The target is the ribonuclease VapC from an unclassified Anaerolineae, possibly a single domain of it: MIEQFVLDAWALLALLQAEEPAASRVRELLLEGERDQVKLLLSIINLGEVYYRVGKRSDRADATDALEKIRHLKLTIVPASDEMVMAAADLKLEYAISYADAFAVALADRTGAILVSGDPELGQLHGRIEIERLRRDE

The starting design is a 68-residue minibinder: MEEKRREFREAMREAAESSGFGYSPEQVDAMLEAMAAVDDETFEHLYARLGDPEAQRRYLVLFDFLAR

This is the structural model for those sequences.
């Protein structure tokens, strides 16, 4: 079994905006995925989050472009099954995190993957899942 | 190895120009330069899938990000 990583909206937005050093780390992971050295996962909920965050910051055309590009990357986009929805909801009972973040955490939890994110809210999950924290320059 | 890399570059330039992603000539050149910079082991992995149009489109997006 190769190592698995979950990307969330924070990681993808850093990539799209070329925000360093986070963007460089995400690019490294994408290249490793292309070489079949790692497997990259993304919840469909977090893909949707990227869409609306780009759309609100810019416009619908830019959001659609971002979505199309992300769908071309070598990422396994995981659907929001009943099981994933209930797992995310259960996490909301235990942690003060957004529902979108709960899907990323639930995906990492069920797959044993490392969650890759710079979202400070996820610090609460230390010890529950493995998190690789991304940073960006101020 | 030189022949494979030349074949790869030519195929990927054509793919970029026909992709519909709207890459400028400058963007295509930067992407091709980034592709040319990968080591031989990485290149062989990419080359093995060169005949797959889905892989070609994936490479365009990947190397656009890598060239930035």
């Amino acid at each position: 079994m190769i190592e698995q990583f979950v990307l969330d909206a924070w990681a993808l937005l850093a990539l799209l905006q070329a925000e360093e050093p986070a963007a460089s780390r995400v690019r490294e992971l994408l290249l490793e995925g292309e070489r079949d050295q790692v497997k990259l996962l993304l919840s469909i909920i977090n893909l949707g989050e990227v869409y609306y965050r780009v759309g609100k910051r810019s416009d619908r055309a830019d959001a659609t472009d971002a979505l199309e590009k992300i769908r071309h990357l070598k990422l396994t986009i995981v659907p929001a099954s009943d099981e994933m929805v209930m797992a995310a909801a259960d996490l909301k009972l235990e942690y003060a995190i957004s529902y979108a973040d709960a899907f990323a955490v639930a995906l990492a939890d069920r797959t044993g993957a490392i969650l890759v994110s710079g979202d400070p809210e996820l610090g609460q999950l230390h010890g529950r899942i493995e998190i690789e924290r991304l940073r960006r320059d101020e | 190895m030189e022949e494979k890399r030349r074949e790869f570059r030519e195929a990927m330039r054509e793919a970029a120009e026909s992709s519909g992603f709207g890459y400028s000539p400058e963007q295509v050149d930067a992407m091709l330069e980034a592709m040319a910079a990968v080591d031989d082991e990485t290149f062989e992995h990419l080359y093995a899938r060169l005949g797959d149009p889905e892989a070609q489109r994936r490479y365009l997006v990947l190397f656009d990000f890598l060239a930035r």

The site is mostly helical. On the target, Leu15, Leu16, Leu30, Leu31 and Leu73 offer hydrophobic surface, with Arg27, Glu34, Arg35 and Asp36 along one stretch and Glu68, Lys69, His72 and Lys74 along another. The binder meets it mainly with helices 3 and 4. Every structure and effect on binding here is computed, not measured. Each mutant is built on and compared with the reference, the best design so far.

We begin with Val61Tyr and Leu66Tyr in the binder's helix 4. Val61 sits against the target's Lys69, His72 and Leu73, and Leu66 against its Arg27. Carrying both, the design is probably a weaker binder than the reference. Tyr66 keeps Arg27, while Tyr61 hydrogen-bonds to the target's Glu68 but leaves Leu73. The ring may fit poorly where valine sat, though either mutation could be responsible.

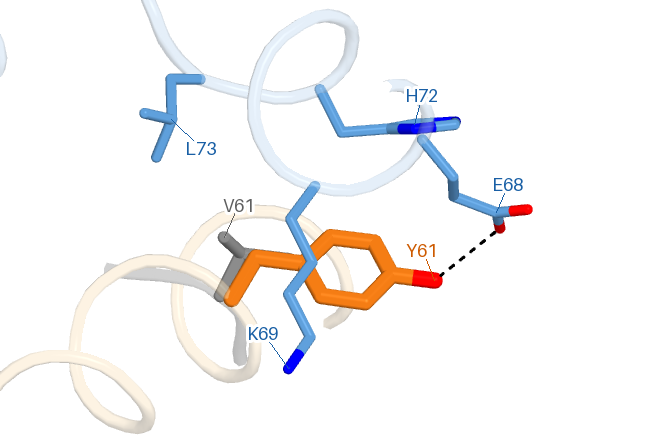
Val61Tyr beside the target's Glu68, Lys69, His72 and Leu73, with the old side chain gray, the new one orange and target residues blue. These views use one predicted model apiece and draw its polar contacts as dashes; a bond that most other predictions lack is treated as absent in the text.

Arg58Lys changes a helix 4 residue that forms a salt bridge with the target's Glu34 and lies against its Leu73 and Lys74. Predicted binding is much weaker. The lysine gives up all three for His72. Since the charge is unchanged, arginine's reach and broad guanidinium group are probably what count.

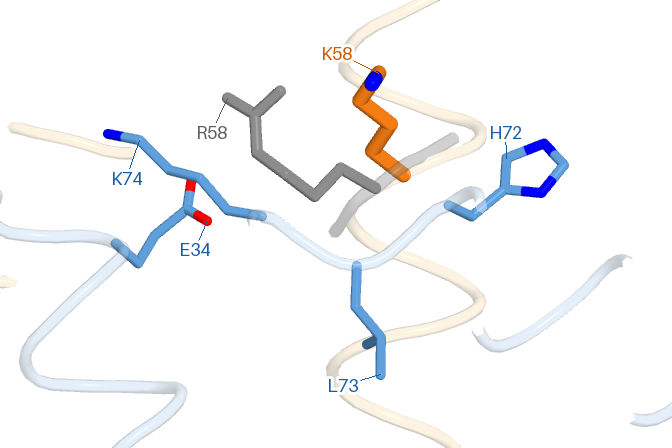
Arg58Lys with the target's Glu34, His72, Leu73 and Lys74.

Next come Phe21Thr, at a loop residue resting on the target's His72, and Glu41Gly, at a helix 3 residue paired with its Arg35. With these in place, the reference is expected to be roughly matched. Neither replacement keeps a lasting contact, so both original interactions look dispensable.

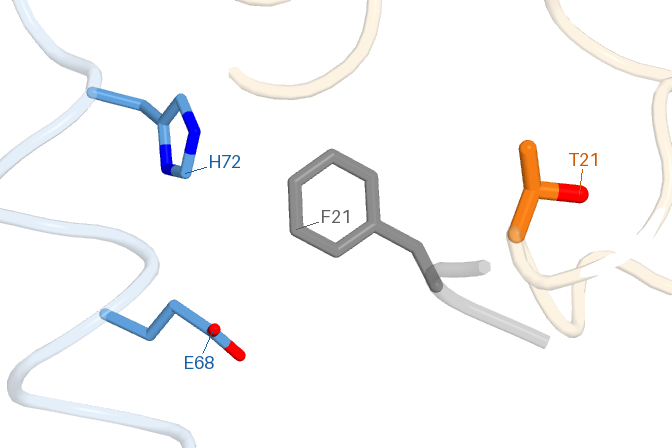
Phe21Thr near the target's Glu68 and His72.

Tyr59His and Phe65Trp both lie in helix 4, where Tyr59 touches the target's Glu34 and Phe65 nestles among its Leu15, Leu16 and Leu73. The modelled association seems to deteriorate. His59 hydrogen-bonds to Glu34, and Trp65 keeps the leucines while adding Lys69, Ile70 and a backbone hydrogen bond to Arg27. However, the binder's Arg58 no longer lies snugly against Glu34, so the extra contacts may come at the expense of fit.

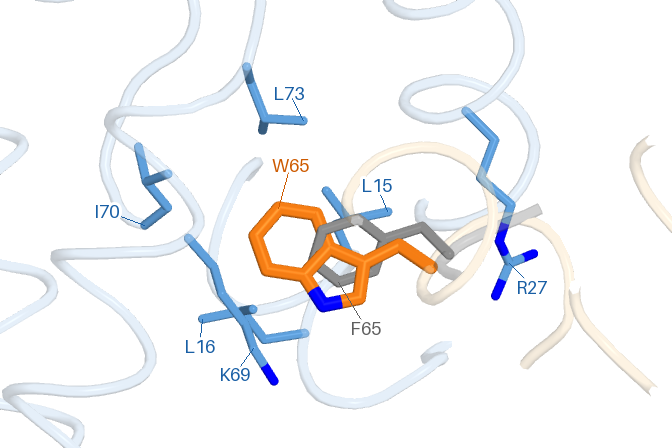
Phe65Trp among the target's Leu15, Leu16, Arg27, Lys69, Ile70 and Leu73.

Thr42Ile and Arg57Lys alter the binder residues touching the target's Arg35 and His72, respectively. This mutant probably binds about as well as the reference. Both contacts survive, and the more hydrophobic Ile42 also reaches the target's Leu31, without evident benefit.

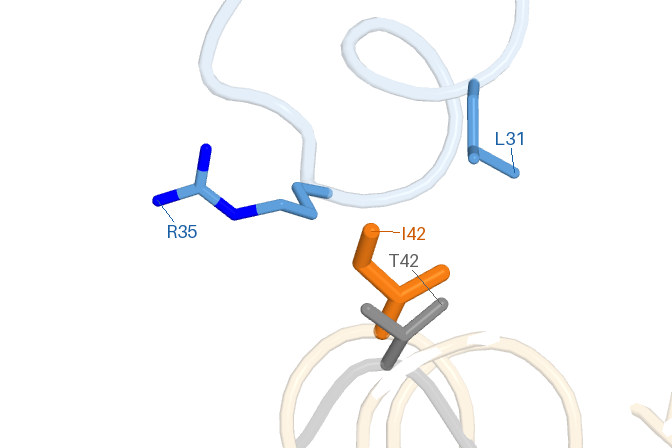
Thr42Ile with the target's Leu31 and Arg35.

Phe21Tyr, Glu41Asp and Arg57Lys revisit the binder's two contacts with the target's His72 and its salt bridge to Arg35. Binding afterwards is predicted to be weaker. Tyr21 hydrogen-bonds to His72, Lys57 only grazes it, and the shorter Asp41 loses Arg35. Losing that bridge and introducing Lys57 were each tolerated earlier, so suspicion falls on the tyrosine or the combination.

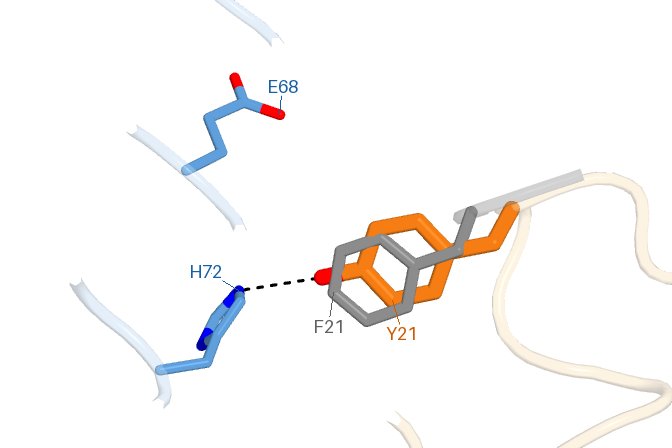
Phe21Tyr near the target's Glu68 and His72.

Val61Arg replaces the valine lying against the target's Lys69, His72 and Leu73, and Asp64Asn neutralizes the binder's salt-bridge partner for Lys69. If both go ahead, the reference is expected to be by far the better binder. Arg61 pairs with the target's Glu68 but abandons Leu73, as tyrosine did, and Asn64 disengages. Together they make the binder more positive beside Lys69, which plausibly adds to the cost.

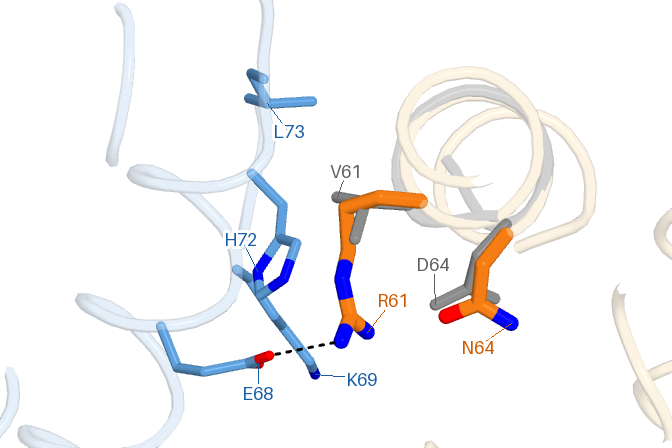
Val61Arg and Asp64Asn with the target's Glu68, Lys69, His72 and Leu73.

Leu46His, Arg57Tyr and Arg68Asp come together. Leu46 in helix 3 leans on the target's Glu34, Arg57 on its His72, and the binder's terminal Arg68 brushes Leu16 and Arg27. The computed association deteriorates sharply. The binder cannot be placed reliably, so there are no contacts to explain why.

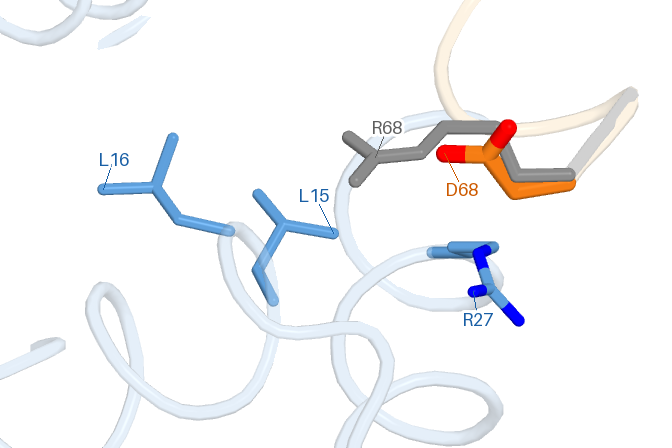
Arg68Asp near the target's Leu15, Leu16 and Arg27.

Leu46Gln and Arg49Gln are both in helix 3. Leu46 contacts the target's Glu34, while Arg49 bridges to its Asp36 and sits near the similarly charged Lys74. The result is probably a far weaker binder. Gln46 hardly reaches Glu34, and Gln49 has no stable partner. Both polar replacements at 46 have accompanied large losses, hinting that leucine matters, though neither was tested alone.

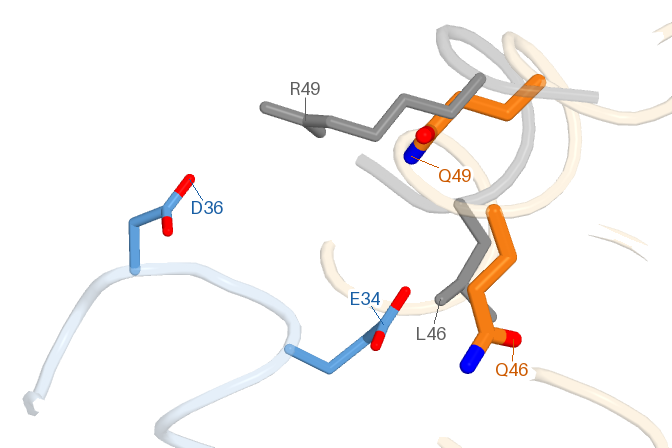
Leu46Gln and Arg49Gln with the target's Glu34 and Asp36.

Arg49Lys changes just the arginine paired with the target's Asp36. Predicted binding is about the same. The lysine loses the bridge and stays near the target's Lys74. That bridge therefore seems expendable, and is unlikely to explain the previous mutant by itself.

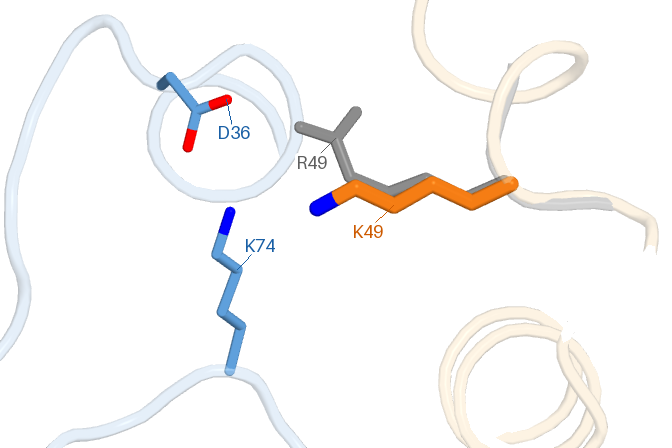
Arg49Lys with the target's Asp36 and Lys74.

Arg57Gln neutralizes the helix 4 residue lying on the target's His72. With it, the reference is predicted to be outperformed. Gln57 only skims His72, while the binder's Phe21 gains contact with the target's Lys69. Shedding positive charge near this basic stretch may help: lysine kept the charge and brought no gain, and tyrosine is obscured by its companion mutations. Arg57Gln is carried forward into a new reference.

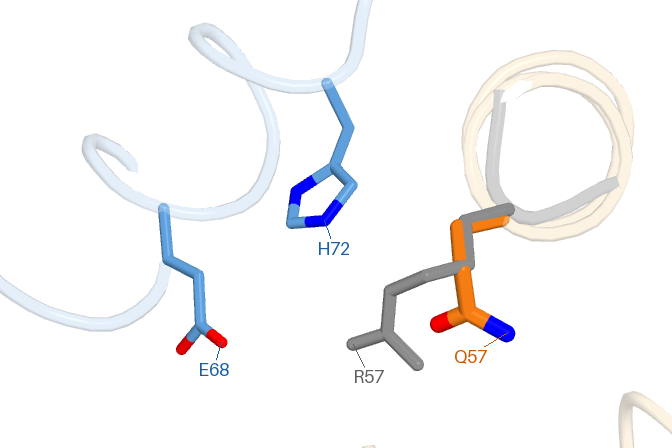
Arg57Gln near the target's Glu68 and His72.

Leu66Ile and Arg68Asn alter the binder's C-terminal end. In this reference, Leu66 touches the target's Arg27 and Leu31, and Arg68 hydrogen-bonds to the backbone of its Leu16 while sitting near Lys69. The modelled association seems to hold. Ile66 retains only Arg27 and Asn68 lets go, so these contacts may be minor, or relief of repulsion from Lys69 may offset their loss.

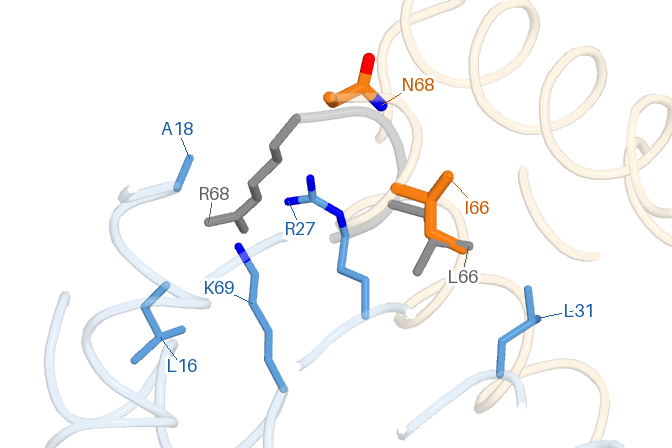
Leu66Ile and Arg68Asn with the target's Leu16, Ala18, Arg27, Leu31 and Lys69.

Tyr59Glu puts an acid in place of the ring touching the target's Glu34. The mutant probably binds no differently from the reference. Glu59 makes no persistent contact, perhaps avoiding the other carboxylate, so the ring appears optional.

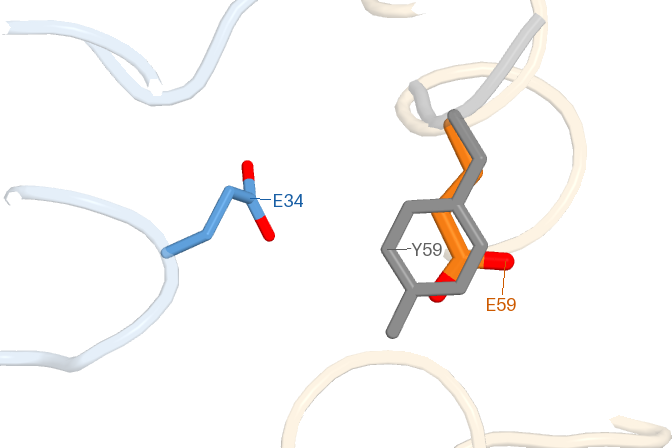
Tyr59Glu beside the target's Glu34.

Arg58Thr, Val61Leu and Leu66Asp run along helix 4. The original residues hold the target's Glu34, Leu73 and Lys74; its Lys69, His72 and Leu73; and its Arg27 and Leu31, respectively. Binding is computed to be much weaker. No trustworthy arrangement of the complex emerges. Losing Arg58 could suffice, judging from the lysine mutant, but the other two may contribute.

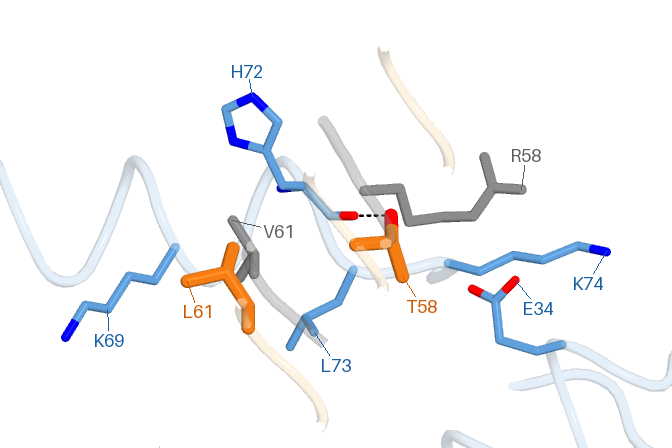
Arg58Thr and Val61Leu with the target's Glu34, Lys69, His72, Leu73 and Lys74.

Glu33Ala changes a helix 2 residue with no regular target contact, and His45Tyr a helix 3 residue resting on the target's Arg35. Together they are expected to outperform the reference. Ala33 stays out of the interface, while Tyr45 keeps Arg35 and adds a hydrogen bond to the target's Asp36. The longer, hydroxyl-tipped ring is a plausible cause, though it is not isolated. Both mutations join the reference.

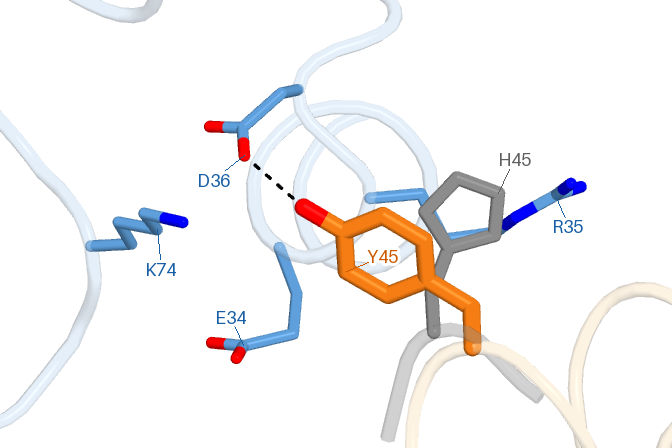
His45Tyr with the target's Glu34, Arg35, Asp36 and Lys74.

Gly20Ala, Glu41Asp and Tyr59Phe change a loop residue without a lasting contact, the partner of the target's Arg35, and the ring on its Glu34. The predicted association improves. Ala20 remains unengaged, Asp41 just brushes Arg35, and Phe59 stays on Glu34. The binder's Tyr45 trades Asp36 for Glu34, lying against it and hydrogen-bonding to both side chain and backbone. That reseating may explain the gain, but no single mutation can be credited. All three are kept.

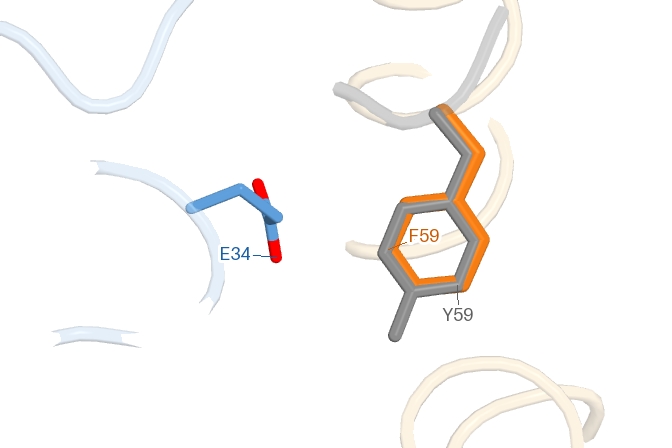
Tyr59Phe beside the target's Glu34.

The best design thus carries Gly20Ala, Glu33Ala, Glu41Asp, His45Tyr, Arg57Gln and Tyr59Phe. It has a confidently modelled interface and is predicted to bind far better than the start: MEEKRREFREAMREAAESSAFGYSPEQVDAMLAAMAAVDDDTFEYLYARLGDPEAQQRFLVLFDFLAR

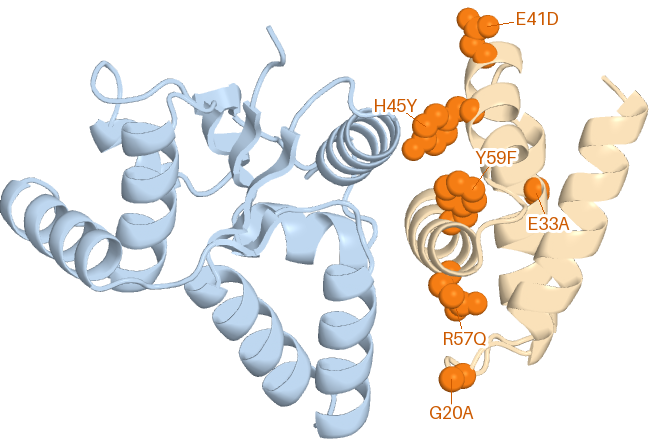
The final complex, with the target pale blue, the binder pale orange and side chains that differ from the start as orange spheres.

Against this target, the predictions favor a binder whose helix 4 covers the leucines with Val61, Leu62, Phe65 and Leu66, while Arg58 holds the target's Glu34 and Asp64 pairs with its Lys69. The clearest evidence is for arginine at binder position 58, where even lysine falls short, and for neutral glutamine over arginine at 57. Combined mutations suggest a small hydrophobic residue at 61, phenylalanine at 65, leucine at 46, and tyrosine at 45 to hydrogen-bond around the target's Glu34. Positions 41 and 59 look more forgiving, and the salt bridges to the target's Arg35 and Asp36 seem optional. The predictions argue against bulky or charged residues at 61, polar ones at 46, added positive charge near the target's Lys69, and new contacts that cost the existing fit at its Glu34 and Leu73.